The target is tropinone reductase I, a plant enzyme that reduces the ketone tropinone to tropine on the route to the tropane alkaloids. The sequence modelled here may cover only one domain of it.

Target sequence: MAQEGNGNSSRCSSHNGDNGNRWSLQGMTALVTGGTKGIGHAVVEELARLGATVYTCSRNEAEINECLKDWKSKGFRVAGSACDVSSKSEREKLMFAVSSVFHGKLNILVSLTRP

The binder is a nanobody, a single antibody domain that reaches its target mainly through three loops: CDR1, CDR2 and CDR3. Residues are numbered sequentially along each chain as shown, not by an antibody scheme.

Starting binder sequence: QVQLVESGGGLVQAGGSLRLSCAVSGRTFSTLDMGWFRQAPGKEREFVAGIGRGDGSTYVADSAKGRFTISRDNAKNSVYLQMDSLKPEDTALYYCAALDIYFTEIQRDPSLYSYWGQGTQVTVSS

The two are predicted to dock like this:
């Protein structure tokens, strides 16, 4: 789920910032669990396209590496690691890594439920 | 269980060259980003050069730009630092380090690197 700015070329409809047609998550940080396929993948791309720095994870390390390679070619600022979010110890390691990467500042969390 | 073993350090005259090697075992090398860091006596560990997995993109610190080249050989599970035009201020203990979080940009912050070698000494005499 992405935070989105105001529509382009609209008159004074902004909800945050009064600089007119600002569309930006620049400076925002996000964690998206399950970001290598489906809705999660789309969320990562949209958040990154809007300027957010995104950390993502999935159980499948090969999928992480393929997605990150693709996102690198698109100029997105993304980080990723393997994580089985059903494991408490792996979730704790993930949150430690996320905190380290974002210097303690996480603005957006998208937690996708696994089947 | 991941092991990084540096080699190739030594004593060299200013203007000379050295090639450092780092052999990586205990983990799939192709899924690691690699970096070289150095630490001179009394100074903090500093980034020298990094190389990404996948497309092998590189970044070299300004102090070494044009003189040092980083490369990797995934078949040999190794990363290399070619150091040319060496200066006395390049004298330091050189560390190989590995980063298992995949970033789209090369990371220069040593605190993000999970695995470290023991270091190989480079001494440049004037």
């Amino acid at each position: 789920m992405a935070q989105e700015g105001n529509g382009n070329s609209s008159r004074c409809s902004s909800h945050n910032g009064d600089n007119g047609n600002r569309w930006s998550l620049q400076g925002m940080t996000a964690l998206v669990t399950g970001g290598t396929k489906g809705i999660g993948h789309a969320v990562v791309e949209e958040l990154a396209r809007l300027g957010a720095t995104v950390y993502t994870c999935s159980r499948n390390e090969a999928e992480i590496n393929e997605c990150l390679k693709d996102w690198k070619s698109k100029g997105f600022r993304v980080a990723g690691s393997a994580c089985d979010v059903s494991s408490k110890s792996e979730r704790e390691k993930l949150m430690f890594a996320v905190s380290s990467v974002f210097h303690g500042k996480l603005n957006i969390l998208v937690s996708l439920t696994r089947p | 269980q991941v092991q990084l073993v540096e080699s190739g350090g030594g004593l060299v005259q200013a203007g000379g060259s050295l090639r450092l090697s780092c052999a990586v075992s205990g983990r799939t090398f192709s899924t690691l980003d690699m970096g070289w860091f150095r630490q001179a006596p009394g100074k903090e560990r500093e980034f020298v050069a990094g190389i990404g997995r996948g497309d092998g993109s590189t970044y070299v610190a300004d102090s070494a730009k044009g003189r040092f080249t980083i490369s990797r050989d995934n078949a040999k599970n190794s990363v290399y630092l070619q150091m040319d035009s060496l200066k006395p201020e390049d004298t330091a203990l050189y560390y190989c380090a590995a980063l298992d979080i995949y970033f789209t940009e090369i990371q220069r912050d040593p605190s993000l690197y999970s695995y470290w070698g023991q270091g190989t000494q480079v001494t440049v005499s004037s």

The site on the target combines three surfaces. One helix presents E61, I64, N65, L68, W71 and K72, a face that mixes charged, polar and greasy side chains. Neighbouring strands contribute T53, Y55, R77, V78, A79 and G80, with F76 in the loop just before. A second helix adds A97, S100 and V101, with H103 in the loop beyond it.

In the starting model, CDR1 and CDR2 make mostly polar contacts with the first helix. The binder's R27 forms a salt bridge with E61, R53 hydrogen-bonds to N65, and D55 and S57 both engage K72. CDR3 covers the strands and the second helix through I101, Y102, F103, T104, E105 and L112.

Every structure and every binding effect described here comes from computation; none has been measured. Each candidate is compared with the reference, meaning the most favorable design at that point, and a mutation is carried forward only when it replaces the reference.

**Candidate 1: T31D**

T31 lies in CDR1 and makes only slight contact with the target's E61 and N65. The mutation exchanges a small, neutral side chain for an acidic one.

T31D is predicted to have essentially no effect on binding, and the starting design remains the reference. The new aspartate sits close to E61, which carries the same negative charge. That is not a favorable pairing, but the position appears too peripheral for it to matter much.

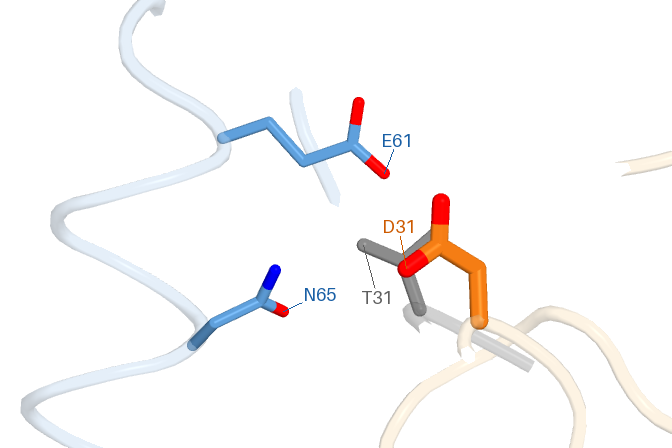
Close-up of T31D, with the old side chain in gray, the new one in orange and the target's E61 and N65 in blue. In every panel, a dashed line is a polar contact in that particular model; the text follows the consensus of the predictions, so the two can differ.

**Candidate 2: T104K**

T104 is at the centre of CDR3. It packs against the target's W71, K72 and V78, its side chain hydrogen-bonds to the backbone of F76 and V78, and its own backbone pairs with that of V78. The mutation puts a long, positively charged side chain in its place.

Note on T104K: it is predicted to weaken affinity for the target by a large margin, so it is not carried forward. The model finds no placement of this candidate that can be trusted, and its new contacts cannot be read. A likely reason is that lysine is too bulky for the space threonine fills, and it also brings a positive charge close to K72.

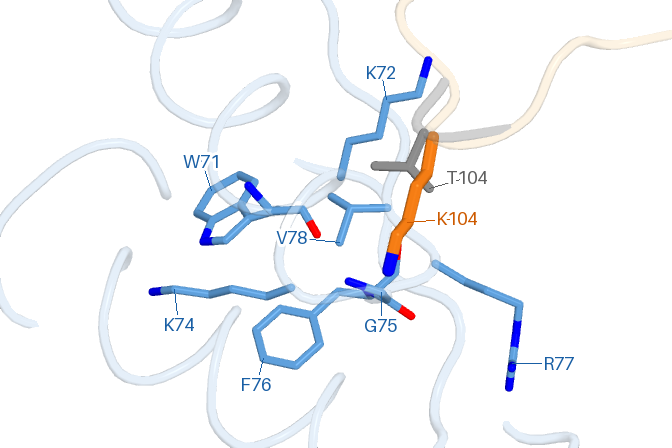
Close-up of T104K, the variant laid onto the earlier design's pose, with target residues W71, K72, F76, R77 and V78 among those drawn.

**Candidate 3: F103L**

F103, also in CDR3, rests its aromatic ring against the target's A79 and V101. Leucine keeps the greasy character but is smaller and has no ring.

In summary, for F103L and binding to the target, the predicted direction is sharply downward, and the reference is unchanged. Here too the model gives no dependable pose, so the loss cannot be traced to particular contacts. The reduced size and the missing ring are the plausible causes.

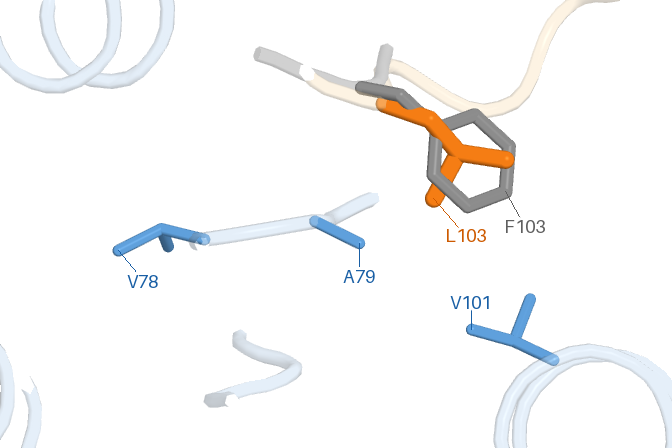
Close-up of F103L, with target residues V78, A79 and V101.

**Candidate 4: S57E**

S57 belongs to CDR2 and hydrogen-bonds to the target's K72, a lysine that also forms a salt bridge with the binder's D55. The mutation replaces a short polar side chain with a longer acidic one.

The binder is altered by S57E, and its grip on the target is predicted to be tightened. S57E therefore becomes part of the reference. E57 now packs along K72 and forms a salt bridge with it, while D55 gives up its own. Elsewhere, I101 reaches A97, and Y102 packs on E61 and hydrogen-bonds to it. The simplest inference is that an acid of this length suits the lysine better than serine does, though the shifts in CDR3 may contribute.

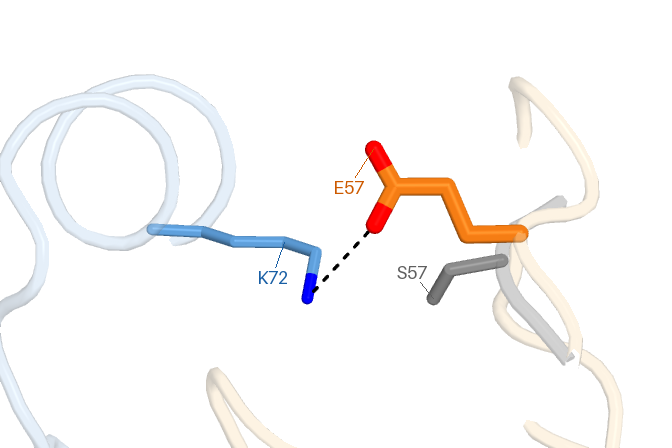
Close-up of S57E, with target residue K72.

**Candidate 5: G54D**

G54 is in CDR2, next to D55, and has no steady contact with the target. The mutation adds an acidic side chain where there was none.

With G54D installed, the model expects an inferior binder, and the reference stays in place. D54 does find a partner, packing on the target's K69, and T31 settles against N65. In exchange, Y102 loses its contacts with E61 and I64. The new contact apparently does not repay that disturbance in CDR3.

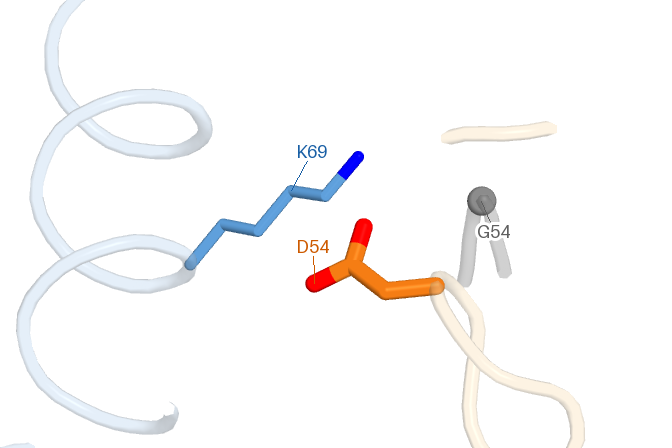
Close-up of G54D, with target residue K69.

**Candidate 6: L112G**

L112 lies late in CDR3 and packs against S100 and V101 on the target's second helix. Glycine removes the side chain altogether.

For L112G, the computed outcome is a binder likely looser than the reference, which is retained. Only a faint touch on S100 remains. I101 and F103 pick up packing on V101, T53 and V78, but R27 loses its salt bridge with E61, R53 its hydrogen bond to N65, and Y102 its hydrogen bond to E61. The likely root is the missing greasy side chain, with the polar losses adding to it.

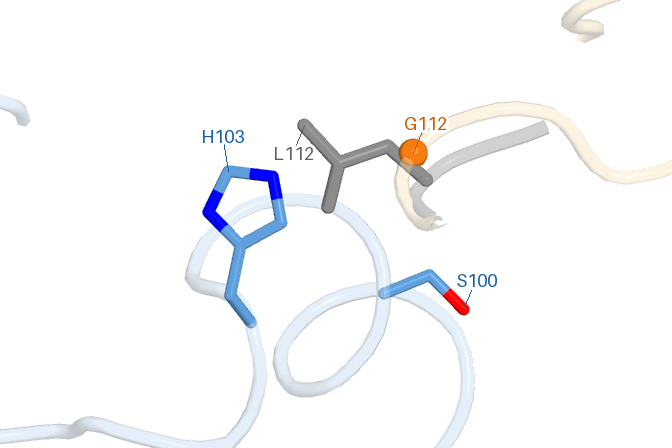
Close-up of L112G, the old binder laid onto the new pose, with target residues S100 and H103.

**Candidate 7: T31R**

This candidate returns to T31 in CDR1, which in the present reference only grazes N65. The mutation installs a long, positively charged side chain.

T31R is predicted to leave binding about where it was, so the reference does not change. R31 does form a salt bridge with E61. That residue is already paired with the binder's R27, so a second positive partner may add little.

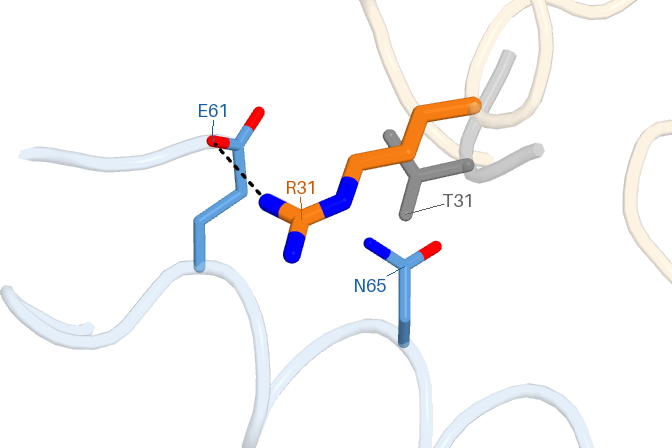
Close-up of T31R, with target residues E61 and N65.

**Candidate 8: I101Y**

I101 sits near the start of CDR3 and packs on the target's Y55 and A97. Tyrosine is larger, aromatic and carries a hydroxyl group.

Note on I101Y: it is predicted to weaken affinity for the target severely, and it is set aside. Y101 still packs on Y55 and trades A97 for V101, while E105 gains a salt bridge with R77. Against this, R27 loses its salt bridge with E61, Y102 its packing on N65 and L112 its packing on S100. The added bulk probably pushes neighbouring parts of the interface out of place.

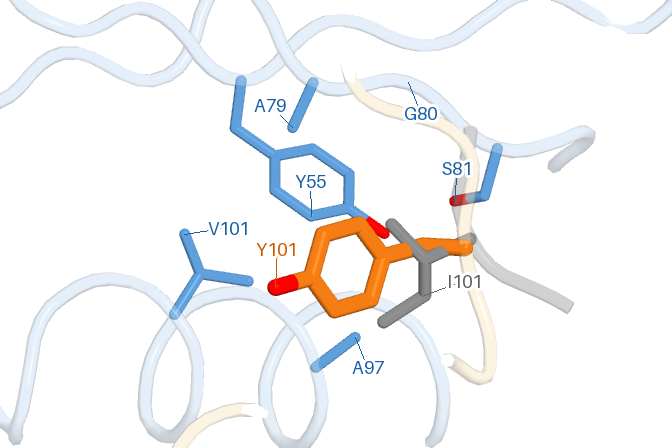
Close-up of I101Y, with target residues Y55, A97 and V101 among those drawn.

**Candidate 9: Y102T**

Y102, in CDR3, lies over the first helix. It packs on E61, I64, N65, L68 and G80, hydrogen-bonds to E61, and pairs backbone to backbone with G80. Threonine is much smaller and has no ring.

In summary, for Y102T and binding to the target, the predicted direction is downward, and the reference holds. T102 keeps the backbone pairing with G80 and some packing on L68, and it gains a hydrogen bond to N65. The rest of the packing goes, and I101 lets go of A97. The small side chain probably covers too little of the helix, and one new hydrogen bond does not make up for it.

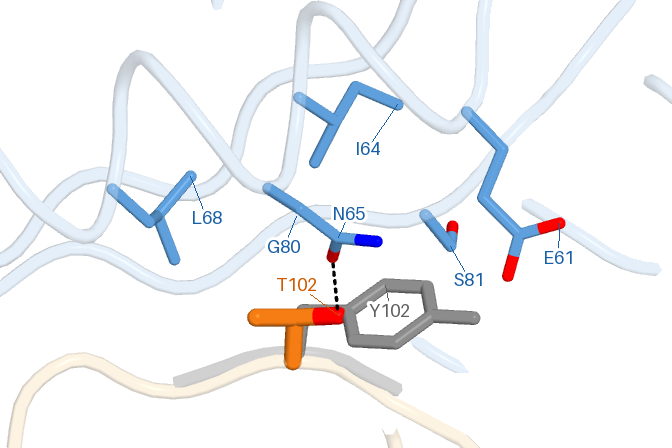
Close-up of Y102T, with target residues E61, I64, N65, L68 and G80 among those drawn.

**Candidate 10: E105W**

E105 is in CDR3 and packs on the target's R77, over the strands. The mutation replaces a charged side chain with the largest aromatic one.

The binder is altered by E105W, and its grip on the target is predicted to be greatly tightened. The reference now carries S57E+E105W. W105 spreads over T53, R77 and V78, and Y102 gains a hydrogen bond to N65. Some contacts are lost: I101 with A97, Y102 with I64, and a hydrogen bond from the backbone of T104 to K72. The likely gain is the broad greasy surface, which covers V78 and can also lie against the arginine.

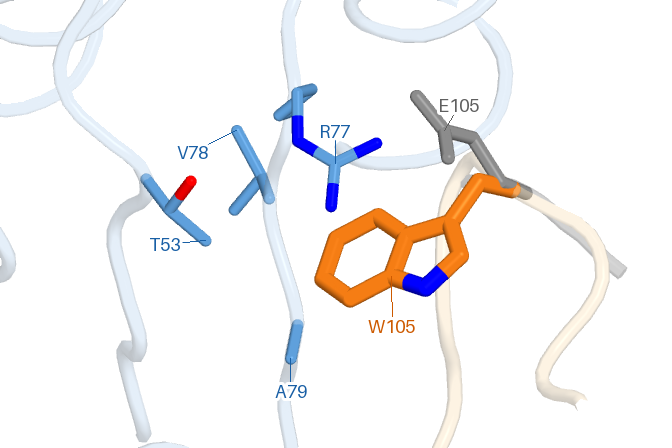
Close-up of E105W, with target residues T53, R77, V78 and A79.

**Candidate 11: F103R**

F103 still packs on the target's A79 and V101. This time the ring gives way to a long, charged side chain.

With F103R installed, the binder is expected to be inferior, and the reference is kept. R103 touches the same two residues, and both I101 and W105 gain packing. R53, however, loses its hydrogen bond to N65, and Y102 loses its contacts with E61. A charged group is probably poorly matched to alanine and valine, even when it reaches them.

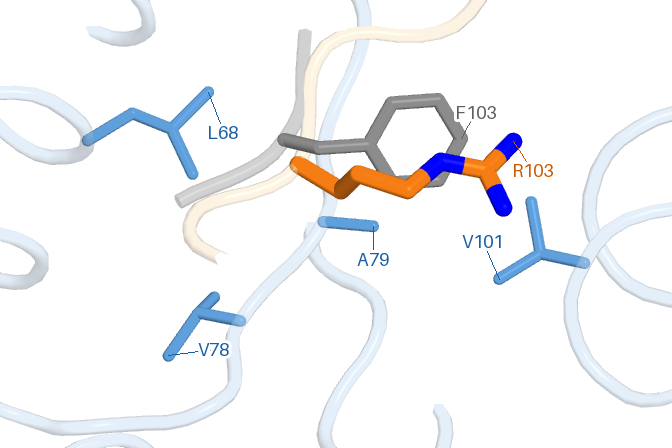
Close-up of F103R, with target residues L68, V78, A79 and V101.

**Candidate 12: Y102L**

In the current reference, Y102 hydrogen-bonds to the target's E61 and N65, packs on E61, N65, L68 and G80, and keeps its backbone pairing with G80. Leucine is smaller, wholly greasy and unable to make side-chain hydrogen bonds.

For Y102L, the computed outcome is a binder likely tighter than the reference, so the mutation is carried forward. L102 packs on N65 and L68 and retains the backbone pairing with G80, but both side-chain hydrogen bonds and all contact with E61 disappear. The contact list alone would not foretell a gain. One possible reason is that a compact greasy side chain suits L68 without having to bury a polar hydroxyl.

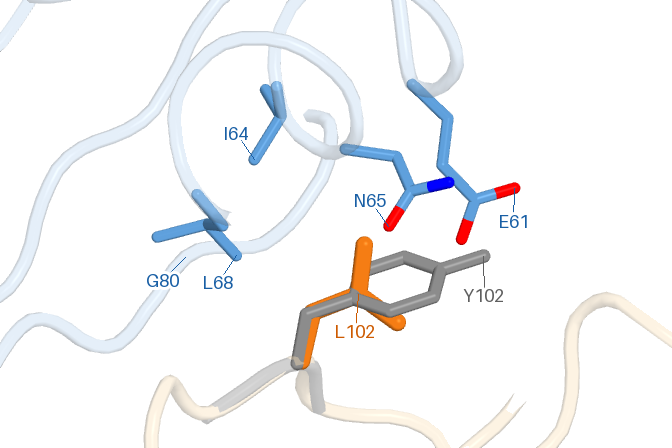
Close-up of Y102L, with target residues E61, I64, N65, L68 and G80.

**Candidate 13: R53N**

R53 is in CDR2 and hydrogen-bonds to the target's N65. Asparagine is shorter and uncharged.

R53N is predicted to weaken binding, and the reference remains. N53 makes the same hydrogen bond to N65, so the contacts do not explain the loss. Arginine's greater length and its positive charge are the obvious things missing, but which of them matters is not clear.

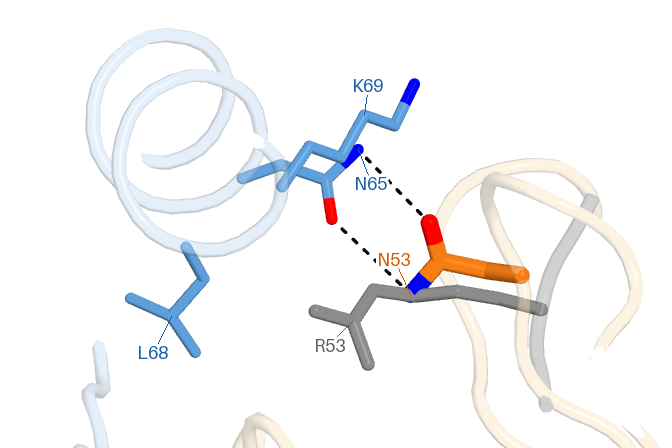
Close-up of R53N, with target residues N65, L68 and K69.

**Candidate 14: L112R**

L112 packs on the target's S100 and V101, as before. The mutation brings in a long, positively charged side chain.

Note on L112R: it is predicted to weaken affinity for the target heavily, and it goes no further. R112 packs on V101, hydrogen-bonds to that residue's backbone and also to H103, while E57 loses its packing on K72. Despite the added hydrogen bonds, the position seems to pay for placing a charge where a greasy side chain had fitted.

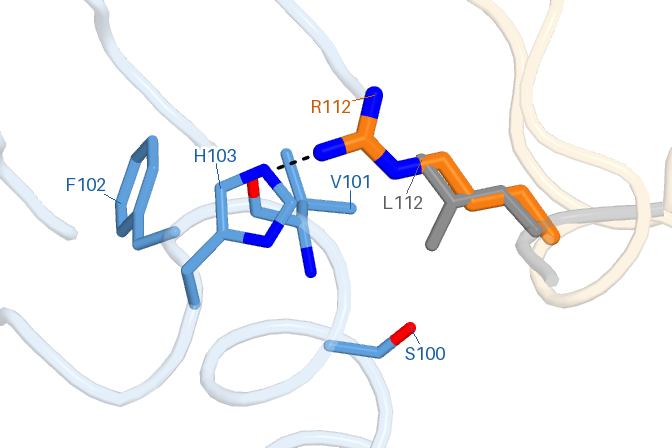
Close-up of L112R, with target residues S100, V101 and H103 among those drawn.

**Candidate 15: W105D**

W105 in CDR3 covers the target's T53, R77 and V78. Aspartate is small and acidic, so the broad aromatic surface is removed.

In summary, for W105D and binding to the target, the predicted direction is steeply downward, and the reference stands. D105 forms a salt bridge with K72, and I101 and L102 gain packing on A97, E61 and I64. None of this appears to compensate for the lost aromatic cover over the strands.

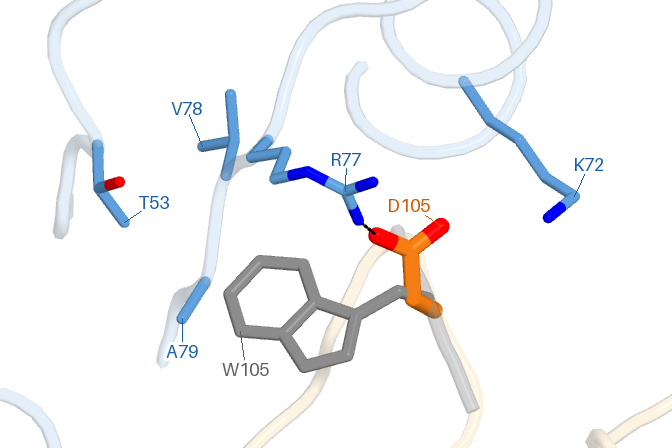
Close-up of W105D, with target residues T53, K72, R77, V78 and A79.

**Candidate 16: L112Y**

Here L112, with its packing on S100 and V101 of the target, is exchanged for a larger aromatic side chain bearing a hydroxyl.

The binder is altered by L112Y, and its grip on the target is predicted to be much loosened. The reference is unaffected. Y112 hydrogen-bonds to the backbone of S100 and V101 and to H103, and it packs on V101 and H103; I101 regains A97. The contacts look richer, so they do not account for the loss. Excess size is a reasonable suspicion and no more.

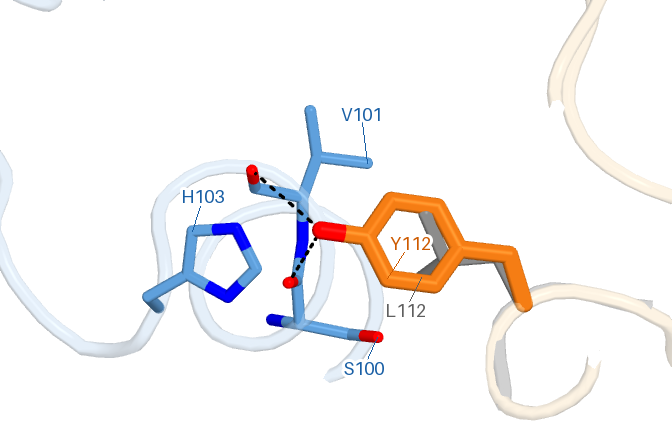
Close-up of L112Y, with target residues S100, V101 and H103.

**Candidate 17: L112K**

The same leucine is now replaced by lysine, which is long, flexible and positively charged.

With L112K installed, the binder is expected to prove far inferior, and the reference is retained. K112 still packs on S100 and V101 and adds a hydrogen bond to H103. Since the original contacts survive, the probable cost is that of holding a charged group against a largely greasy patch.

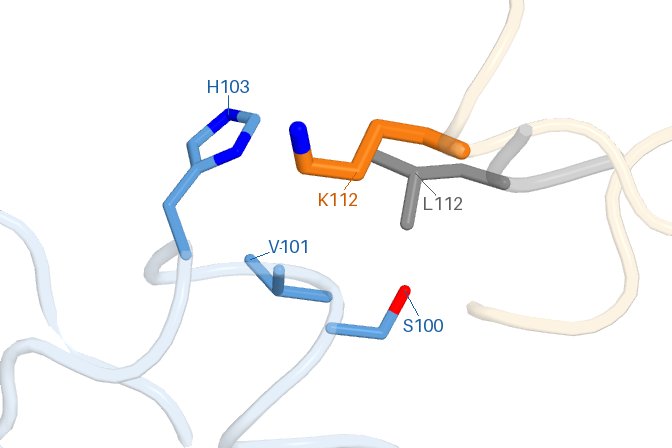
Close-up of L112K, with target residues S100, V101 and H103.

**Candidate 18: R27Y**

R27, in CDR1, forms a salt bridge with the target's E61. Tyrosine offers a ring and a hydroxyl but no positive charge.

For R27Y, the computed outcome is a binder likely looser than the reference, and the mutation is not adopted. Y27 only skims E61. The loss fits the removal of the charge that had paired with this acid.

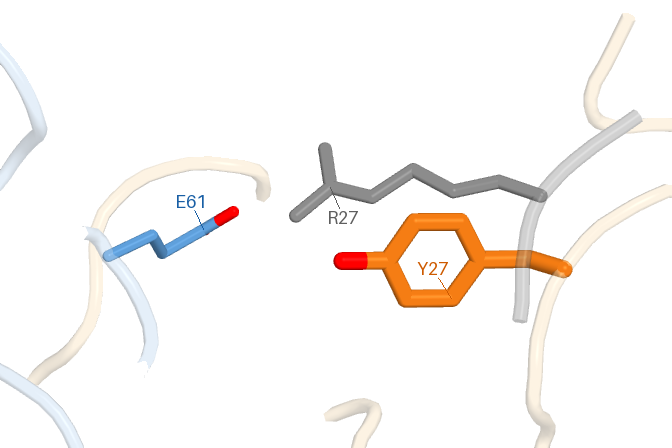
Close-up of R27Y, with target residue E61.

**The final design and what the site favors**

The overall best is the starting binder carrying S57E+E105W+Y102L, predicted to bind far more tightly than the start, with a confidently modelled interface.

Final binder sequence: QVQLVESGGGLVQAGGSLRLSCAVSGRTFSTLDMGWFRQAPGKEREFVAGIGRGDGETYVADSAKGRFTISRDNAKNSVYLQMDSLKPEDTALYYCAALDILFTWIQRDPSLYSYWGQGTQVTVSS

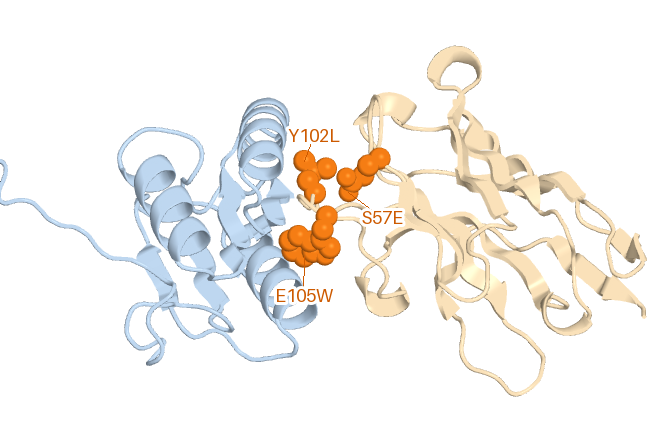
The whole final complex, with the target in pale blue, the binder in pale orange and the side chains that differ from the start as orange spheres.

For this target, the predictions favor a CDR3 that is mostly greasy and closely fitted, flanked by charges that match the first helix. Position 105 carries the most visible gain: a broad aromatic side chain over T53, R77 and V78 is favored, while acids there fare much worse, even when one finds K72. Position 103 favors phenylalanine against A79 and V101, as neither a smaller greasy side chain nor a charged one replaces it. Position 112 favors leucine beside S100 and V101. Removing the side chain costs binding, and lysine, arginine and tyrosine cost more, despite their extra hydrogen bonds.

At position 102, leucine over N65 and L68 is favored over tyrosine, and threonine looks too small, although the two replacements were tried in different references. Isoleucine at 101 and threonine at 104 are best left alone on present evidence, which is one failed replacement each.

Around the helix, the predictions favor an acid at 57 for K72 and a positive charge at 27 for E61. They also favor arginine at 53 near N65, for reasons the contacts leave open. Position 54 is better without an acidic side chain, and position 31 tolerates either charge without benefit.

The broader lesson is to avoid counting contacts as if they were all equal. Several candidates gain a hydrogen bond or salt bridge and are still predicted to bind less well, most often where a greasy side chain that fitted its place has been given up.